# Minibinder variants against PTS sugar transporter subunit IIB

The target is a bacterial PTS sugar transporter subunit IIB.

Target sequence: MVKVLAICGNGMGTSMMIKMKVKKFLSGKGIDASVNSGSLGDSTSMIPLNDIIMCSKHIAANLKVPAGKHLIALTNLLDEKEFGPKLLEIVNS

Starting binder sequence: PISKKVKKKIKMIRRMMRMFVKFLRDAGFPDLAEKFEKAFRKIREELKKVKDEKDLKKVRKKFEKVLEKAEKEFDKALKERKKAKKKKKSS

Modelled complex:
Amino acid sequence: MVKVLAICGNGMGTSMMIKMKVKKFLSGKGIDASVNSGSLGDSTSMIPLNDIIMCSKHIAANLKVPAGKHLIALTNLLDEKEFGPKLLEIVNS
Amino acid sequence: PISKKVKKKIKMIRRMMRMFVKFLRDAGFPDLAEKFEKAFRKIREELKKVKDEKDLKKVRKKFEKVLEKAEKEFDKALKERKKAKKKKKSS
């Protein structure tokens, strides 16, 4: 099971939409995954529990991700055309 | 008059509602898309009545509850689709 964390800073349903889009994408590829979301403030406690960390390029620039985990820096977390290939690259490696 | 900050948040909620419905339809769940489009109509009517941040907070909470339900139903639908694909392959 692949554990994905999306770090996002805005409310208003953005984190829920990101989770749903990533779940749909990975399910469509036959990848068994859990998808979680949290704020940057939650990241210290959440990053250890996940394998792949998705966030904006601004957040990624200052985020410390432990060795053995994967960081995906994105312009638009809602854009499957951006996150999809990057997720597959990691999962297929 | 309604503040620019409140107007911006209302516009964002409306955009998110449209994105959720389109996402569900594009994901192959037109029944869920229709269900939540109907639920969002009620939210749109309440957004028309928002005059300040206090009103907006109440509607935002209702919107978030609808989204929580949508995620649960989406997860169930996705699991059921996965089961259906397995049976098709084995038959």

All structures and outcomes here are computed rather than measured, with the effect of each replacement inferred from a prediction of the complex.

## Glu71→His and Phe74→Tyr

What happens when the starting binder, the first parent sequence, receives Glu71→His and Phe74→Tyr?

The predicted effect is strongly negative. In the binder's third helix, Glu71 forms salt bridges with target Lys19 and Lys23. Histidine rests against target Met16 and Met20 but loses that charge pairing. Tyrosine keeps Phe74's contact with target Met20 and drops the one with Lys24, while binder Leu78 also loses its contacts. The parent sequence stays.

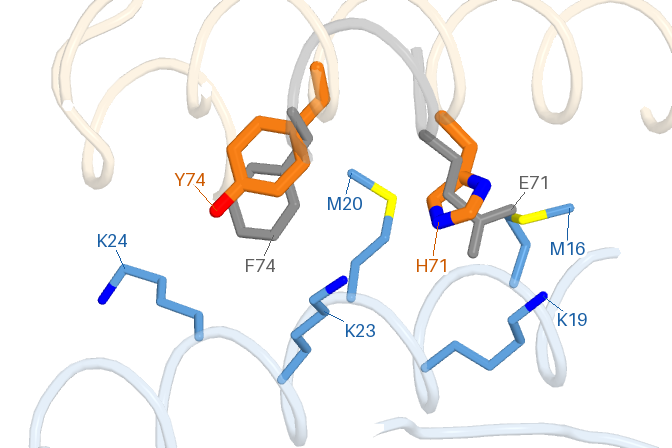
Glu71→His and Phe74→Tyr near target Lys19, Met20, Lys23 and Lys24, with old side chains gray, new ones orange and target residues blue. Here and below, any dashes link polar atoms that lie close in one sampled model; the discussion ignores those that don't recur across predictions.

## Phe74→Asp and Asp75→Asn

How does the binder fare with Phe74→Asp and Asp75→Asn?

It ranks far worse, and the variant is discarded. No reliable pose emerges, so its contacts are unknown. Plausibly, aspartate is a poor substitute for a ring lying against target Met20, and neutral asparagine cannot reproduce Asp75's salt bridge with target Lys23.

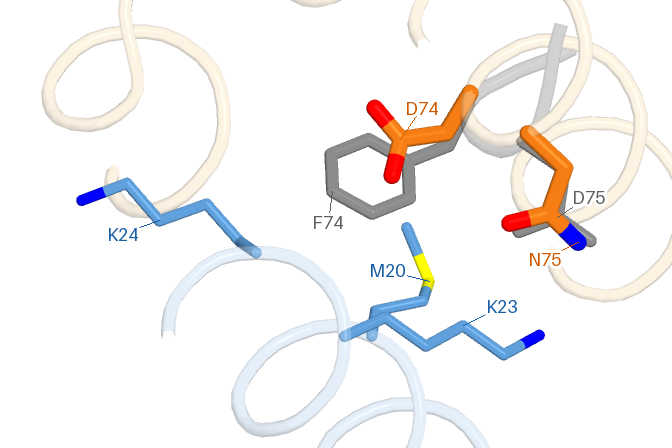
Phe74→Asp and Asp75→Asn, overlaid on the parent's pose, near target Met20, Lys23 and Lys24.

## Met12→Ala, Phe74→Tyr and Leu78→Gln

What do Met12→Ala, Phe74→Tyr and Leu78→Gln do together?

They are computed to be very unfavorable and are not kept. In the binder's first helix, alanine no longer reaches target Met12. Tyr74 again holds target Met20 without Lys24, and Gln78 only grazes target Ser27, where leucine sat against both Lys23 and Ser27. Nonpolar contact thins at both ends of the interface, which may explain the drop.

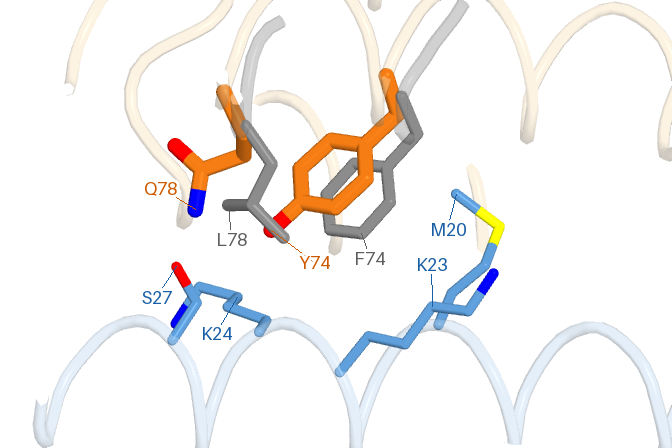
Phe74→Tyr and Leu78→Gln beside target Met20, Lys23, Lys24 and Ser27.

## Met16→Gln, Glu68→Arg and Glu71→Ala

What is the effect of Met16→Gln, Glu68→Arg and Glu71→Ala?

The variant ranks much worse, so the parent sequence remains. Binder Gln16 gives up methionine's contact with target Met17 and gains a hydrogen bond to target Thr14. Arg68 reaches target Met12, but binder Ile13 and Arg60 lose it. Ala71 cannot form salt bridges, and the new contacts apparently do not make up for these losses.

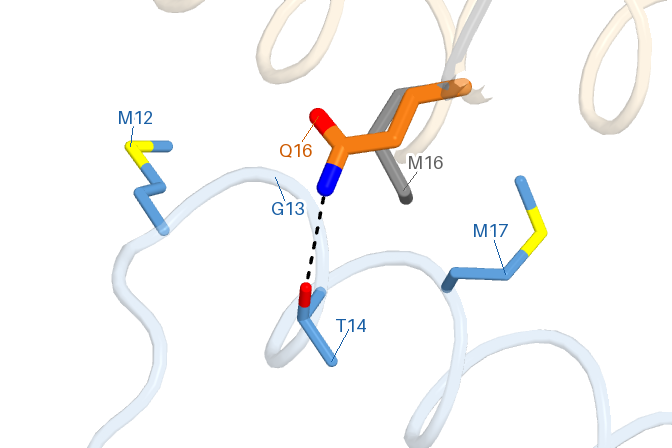
Met16→Gln near target Met12, Gly13, Thr14 and Met17.

## Glu71→Arg and Asp75→Tyr

How do Glu71→Arg and Asp75→Tyr affect the prediction?

They are predicted to be very harmful and are dropped. The model cannot place this variant with confidence. The acids that paired with target Lys19 and Lys23 are gone, and arginine brings a positive charge to an already positive patch, so repulsion is a reasonable suspicion.

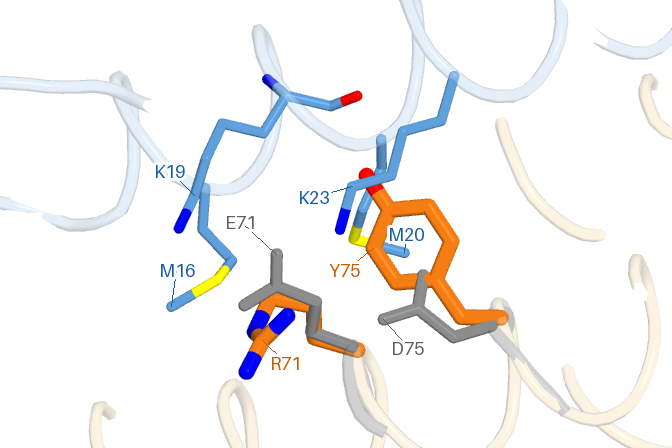
Glu71→Arg and Asp75→Tyr, overlaid on the parent's pose, near target Met16, Lys19, Met20 and Lys23.

## Glu68→Pro, Phe74→Leu and Lys82→Glu

What follows from Glu68→Pro, Phe74→Leu and Lys82→Glu?

The predicted effect is negative, and the parent sequence is unchanged. Leu74 still meets target Met20 but misses Lys24. Binder positions 68 and 82 only brush the target, before and after. The smaller side chain at 74 may cost packing, and proline may strain the third helix, but this variant cannot separate those effects.

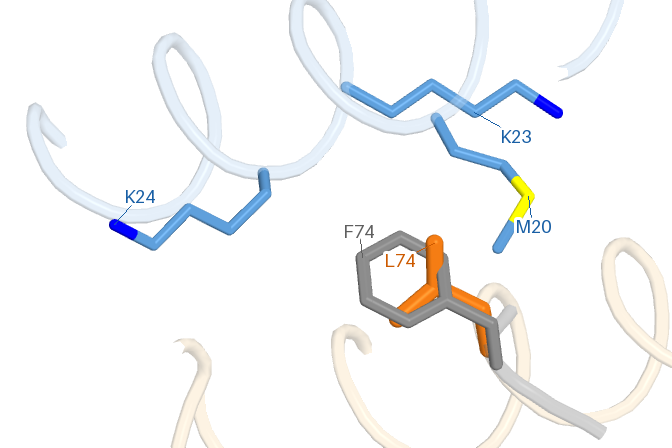
Phe74→Leu beside target Met20, Lys23 and Lys24.

## Met16→Leu, Ala39→Lys and Arg41→Gln

Do Met16→Leu, Ala39→Lys and Arg41→Gln change the ranking?

They are predicted to be harmless, though with no gain they are not adopted. Binder Leu16 stays against target Gly13 and loses target Met17, suggesting that this particular contact is dispensable. Positions 39 and 41, in the binder's second helix, have no lasting contact with the target in either form.

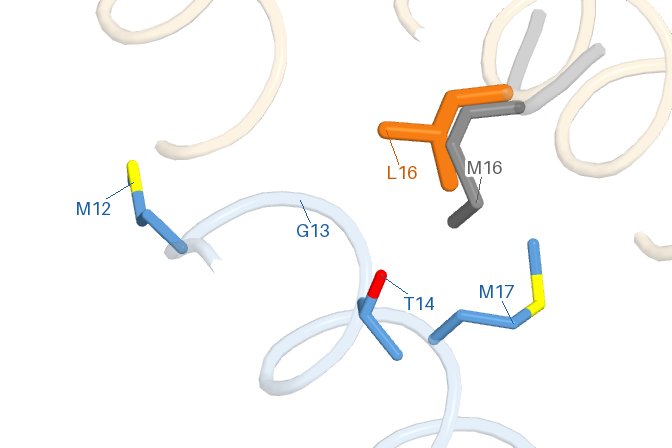
Met16→Leu near target Met12, Gly13, Thr14 and Met17.

## Phe63→Tyr and Lys85→Arg

What comes of Phe63→Tyr and Lys85→Arg?

The predicted effect is positive, and this variant becomes the parent sequence. Phe63, in the binder's third helix, only skims the target loop at Met12 and Gly13. Tyrosine packs against target Met12, and its added hydroxyl allows a hydrogen bond to that residue's backbone. Binder position 85 stays out of contact, so Tyr63 is the likelier contributor, although it is not tested alone.

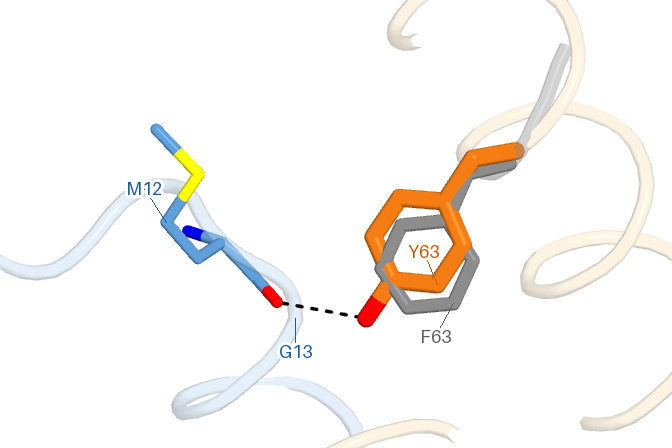
Phe63→Tyr beside target Met12 and Gly13.

## Glu71→Ile, Leu78→Phe and Arg81→Gly

How does this parent respond to Glu71→Ile, Leu78→Phe and Arg81→Gly?

The combination is computed to be strongly unfavorable and is set aside. Ile71 preserves contact with target Met16 and Met20 but has no charge for the target lysines. Phe78 keeps target Ser27 and loses Lys23, and binder Phe23 slips off target Met17. Position 81 makes no steady contact, though glycine could loosen the helix.

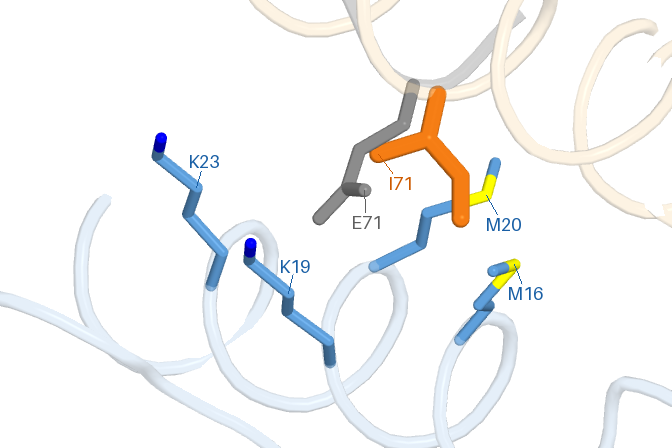
Glu71→Ile near target Met16, Lys19, Met20 and Lys23.

## Glu64→Phe, Lys69→Glu and Ala70→Leu

Where does a variant with Glu64→Phe, Lys69→Glu and Ala70→Leu rank?

It ranks better, and all three replacements join Tyr63 and Arg85 in the new parent sequence. Phe64 lies against target Met12, which glutamate did not steadily touch. Leu70 packs against target Met20, which alanine scarcely reached, and binder Leu67 now meets target Met16. Position 69 remains out of contact. Fuller nonpolar cover of the target's methionines is the probable benefit, though no single replacement can claim it.

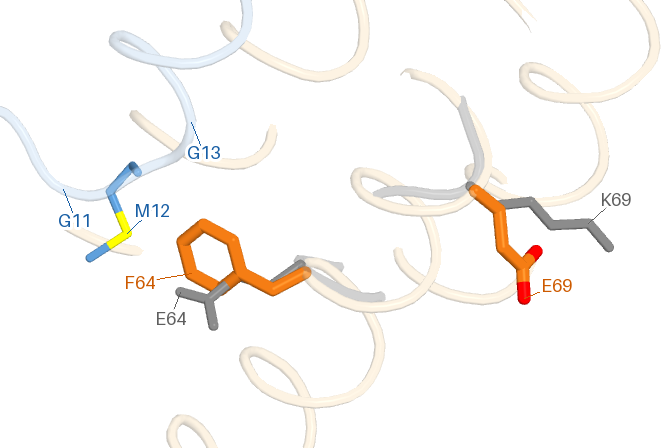
Glu64→Phe and Lys69→Glu with target Gly11, Met12 and Gly13.

## Glu37→Ala and Arg60→Lys

What difference do Glu37→Ala and Arg60→Lys make?

The predicted effect is neutral, so the parent sequence is retained. Lysine leans on target Met12 as arginine does, presumably because both offer a long hydrocarbon stem. Binder position 37, in the second helix, has no stable contact either way.

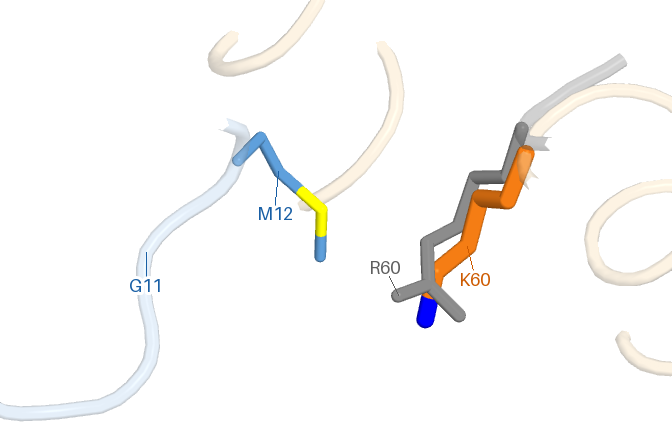
Arg60→Lys beside target Gly11 and Met12.

## Arg60→Asp and Glu71→Trp

What about Arg60→Asp with Glu71→Trp?

This pair is predicted to be harmful and is not carried forward. Short Asp60 loses contact with target Met12. Trp71 spreads over target Met16, Lys19, Met20 and Lys23, but without glutamate's salt bridges. The broader packing seems insufficient to offset the lost charge pairing and the lost contact at position 60.

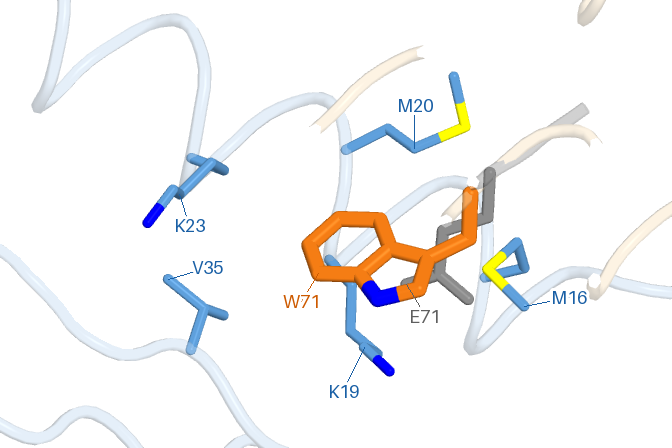
Glu71→Trp among target Met16, Lys19, Met20, Lys23 and Val35.

## Ile13→Leu, Tyr63→Arg and Leu78→Arg

How do Ile13→Leu, Tyr63→Arg and Leu78→Arg compare with the parent sequence?

They rank far worse and are rejected. Leu13 keeps its predecessor's contact with target Met12. Arg63 still hydrogen-bonds to that residue's backbone but no longer packs against it, and binder Arg60 and Phe64 lose it too. Arg78 only grazes target Lys23 and Ser27, bringing like charges close. The hydrogen bond alone appears unable to compensate.

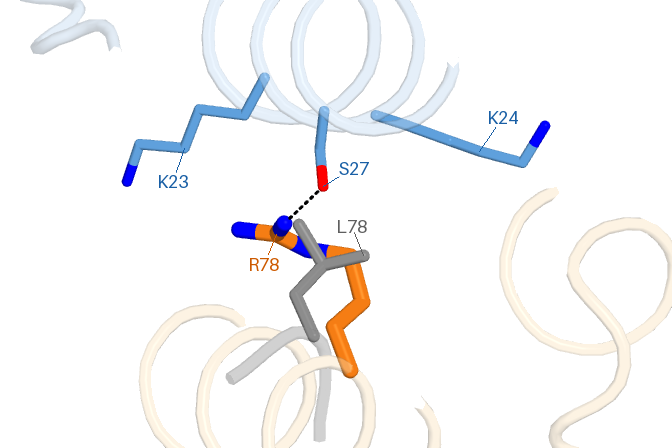
Leu78→Arg near target Lys23, Lys24 and Ser27.

## Phe74→Leu and Asp75→Ser

What results from Phe74→Leu and Asp75→Ser?

The pair is computed to be unfavorable, leaving the parent sequence in place. Leu74 retains contact with target Met20, while Ser75 turns the salt bridge with target Lys23 into a hydrogen bond. Binder Leu78 gains target Lys24, and binder Met16 loses target Met12. Weaker charge attraction and a smaller nonpolar surface could both contribute.

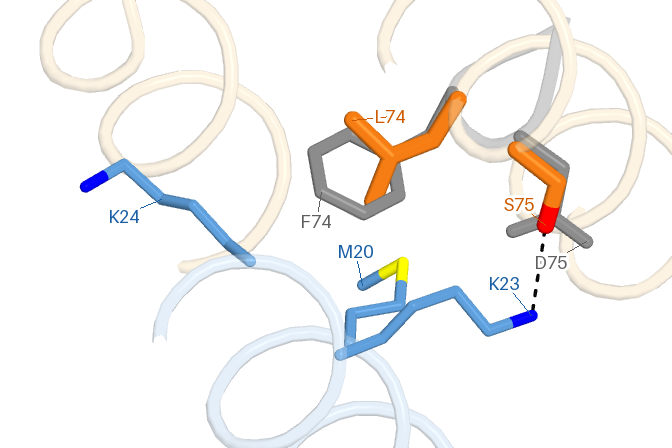
Phe74→Leu and Asp75→Ser beside target Met20, Lys23 and Lys24.

## Met12→Gln, Leu24→Ala and Glu71→Gln

What happens with Met12→Gln, Leu24→Ala and Glu71→Gln?

The predicted effect is negative, and none is kept. Binder Gln12 still touches target Met12, whereas Ala24 loses leucine's faint contact with target Met20. Gln71 has nearly glutamate's shape yet forms no salt bridges, hinting that charge matters here. Packing also shifts: binder Leu67 and Leu70 lose their target methionines, while binder Phe36 reaches target Met20.

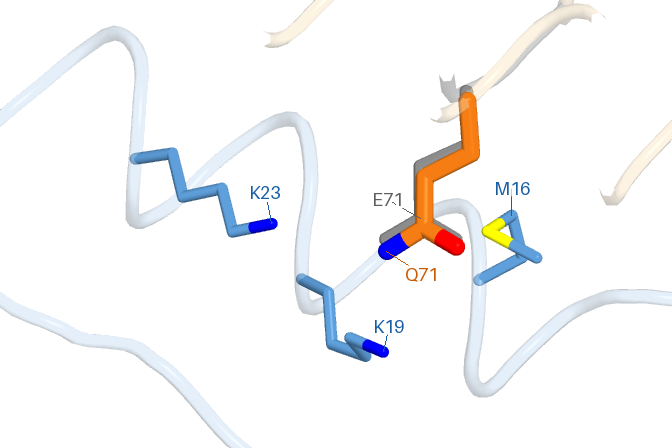
Glu71→Gln near target Met16, Lys19 and Lys23.

## Glu71→Tyr and Leu78→Ala

How does the prediction respond to Glu71→Tyr and Leu78→Ala?

The variant ranks much worse and is left behind. Tyr71 lies across target Met16, Lys19 and Met20, again trading salt bridges for packing. Ala78 falls short of target Lys23 and Ser27, and binder Leu67 loses target Met16. Target Lys23 thus loses both charged and nonpolar partners, a plausible source of the decline.

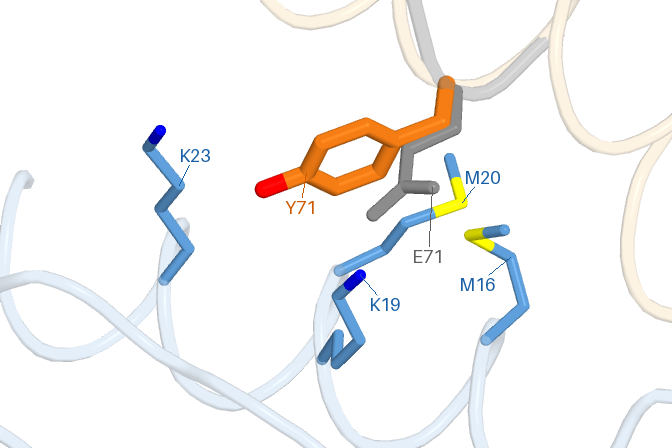
Glu71→Tyr near target Met16, Lys19, Met20 and Lys23.

## Lys9→Gln, Met12→Gln and Lys61→Arg

What do Lys9→Gln, Met12→Gln and Lys61→Arg bring?

They are predicted to be harmless but no improvement, so the parent sequence stands. Both binder glutamines maintain contact with target Met12, and position 61 stays clear of the target. This edge seems to accept polar side chains of sufficient length, which also suggests that Met12→Gln was not the main liability when combined with Leu24→Ala and Glu71→Gln.

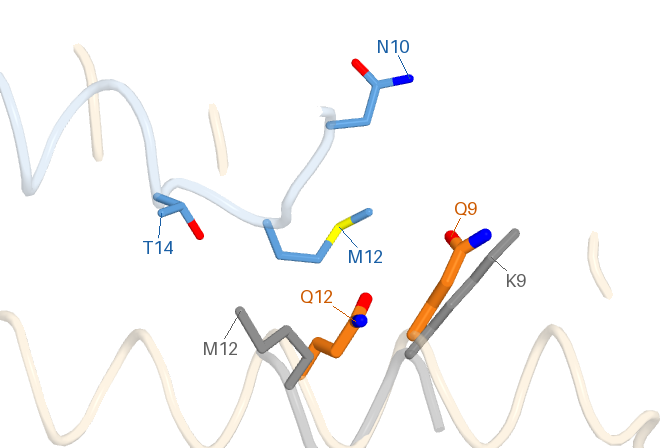
Lys9→Gln and Met12→Gln near target Asn10, Met12 and Thr14.

## Phe74→Tyr and Leu78→Lys

What is predicted for Phe74→Tyr with Leu78→Lys?

The effect is computed to be unfavorable, and the pair is not adopted. Tyr74 keeps target Met20, but Lys78 only brushes target Lys23 and loses Ser27. Binder Glu71 and Asp75, though unchanged, lose their salt bridges to target Lys23, perhaps because the added positive charge disturbs the pairing. Binder Met19 gains a contact with target Leu78.

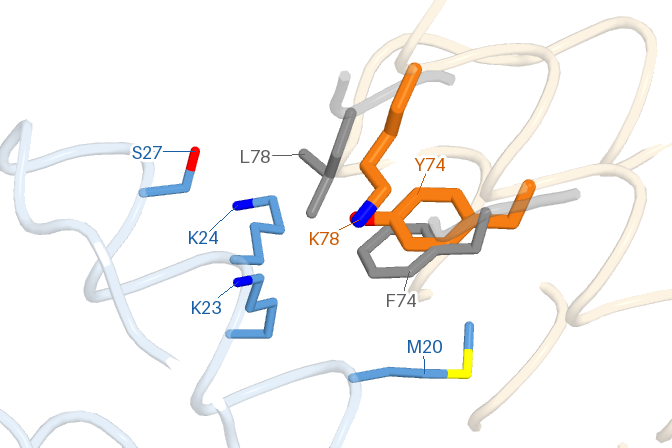
Phe74→Tyr and Leu78→Lys beside target Met20, Lys23, Lys24 and Ser27.

## Phe23→Met, Leu78→Ser and Lys82→Arg

How do Phe23→Met, Leu78→Ser and Lys82→Arg fare?

Their predicted effect is strongly negative, so they are dropped. In the binder's first helix, Met23 touches target Met17, Met20, Lys21 and Lys24, just as phenylalanine does. Arg82, like lysine, only skims target Asp32. The clearest change is that Ser78 loses target Lys23 and Ser27, though the contacts cannot show whether losing the ring at 23 also matters.

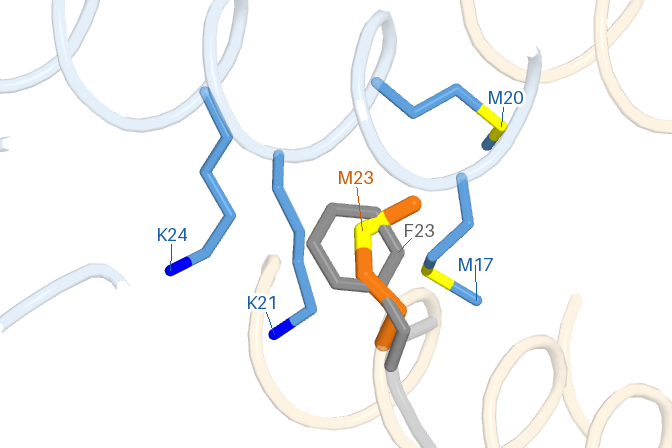
Phe23→Met among target Met17, Met20, Lys21 and Lys24.

## The resulting design

The best design overall carries Phe63→Tyr, Glu64→Phe, Lys69→Glu, Ala70→Leu and Lys85→Arg. It ranks better than the starting binder, and its interface is predicted with confidence.

Final binder sequence: PISKKVKKKIKMIRRMMRMFVKFLRDAGFPDLAEKFEKAFRKIREELKKVKDEKDLKKVRKKYFKVLEELEKEFDKALKERKKARKKKKSS

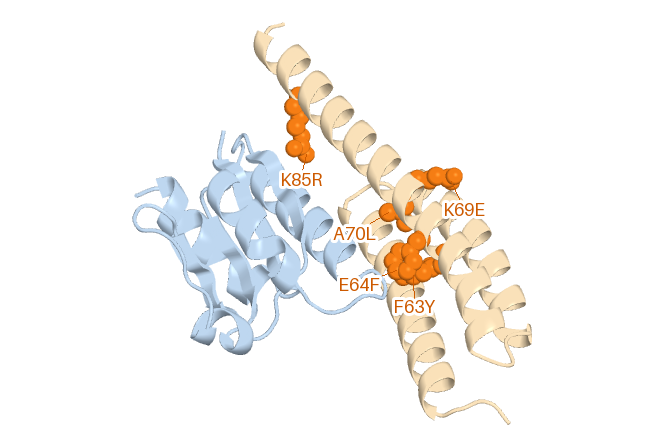
The whole final complex, with the target pale blue, the binder pale orange and side chains that differ from the start as orange spheres.

## What this target wants from a binder

The predictions favor nonpolar cover for the target's methionines. Binder Phe20, Phe23, Leu67, Leu70 and Phe74 cover the helical patch of target Met16, Met17 and Met20. At target Met12, in the neighboring loop, they favor aromatic residues such as binder Tyr63 and Phe64, with the tyrosine also bonding to the backbone. The surrounding positions look more forgiving, accepting glutamine at binder 9 and 12, leucine at 16 and lysine at 60.

They also favor acids at binder 71 and 75, facing target Lys19 and Lys23, and leucine at 78 against target Lys23 and Ser27. Every variant that replaces Glu71, Phe74, Asp75 or Leu78 ranks worse, although always in company with other replacements. The predictions argue against neutralizing those acids, exchanging them for bulk, adding positive charge near the target lysines, or making the side chains at 74 and 78 smaller or more polar.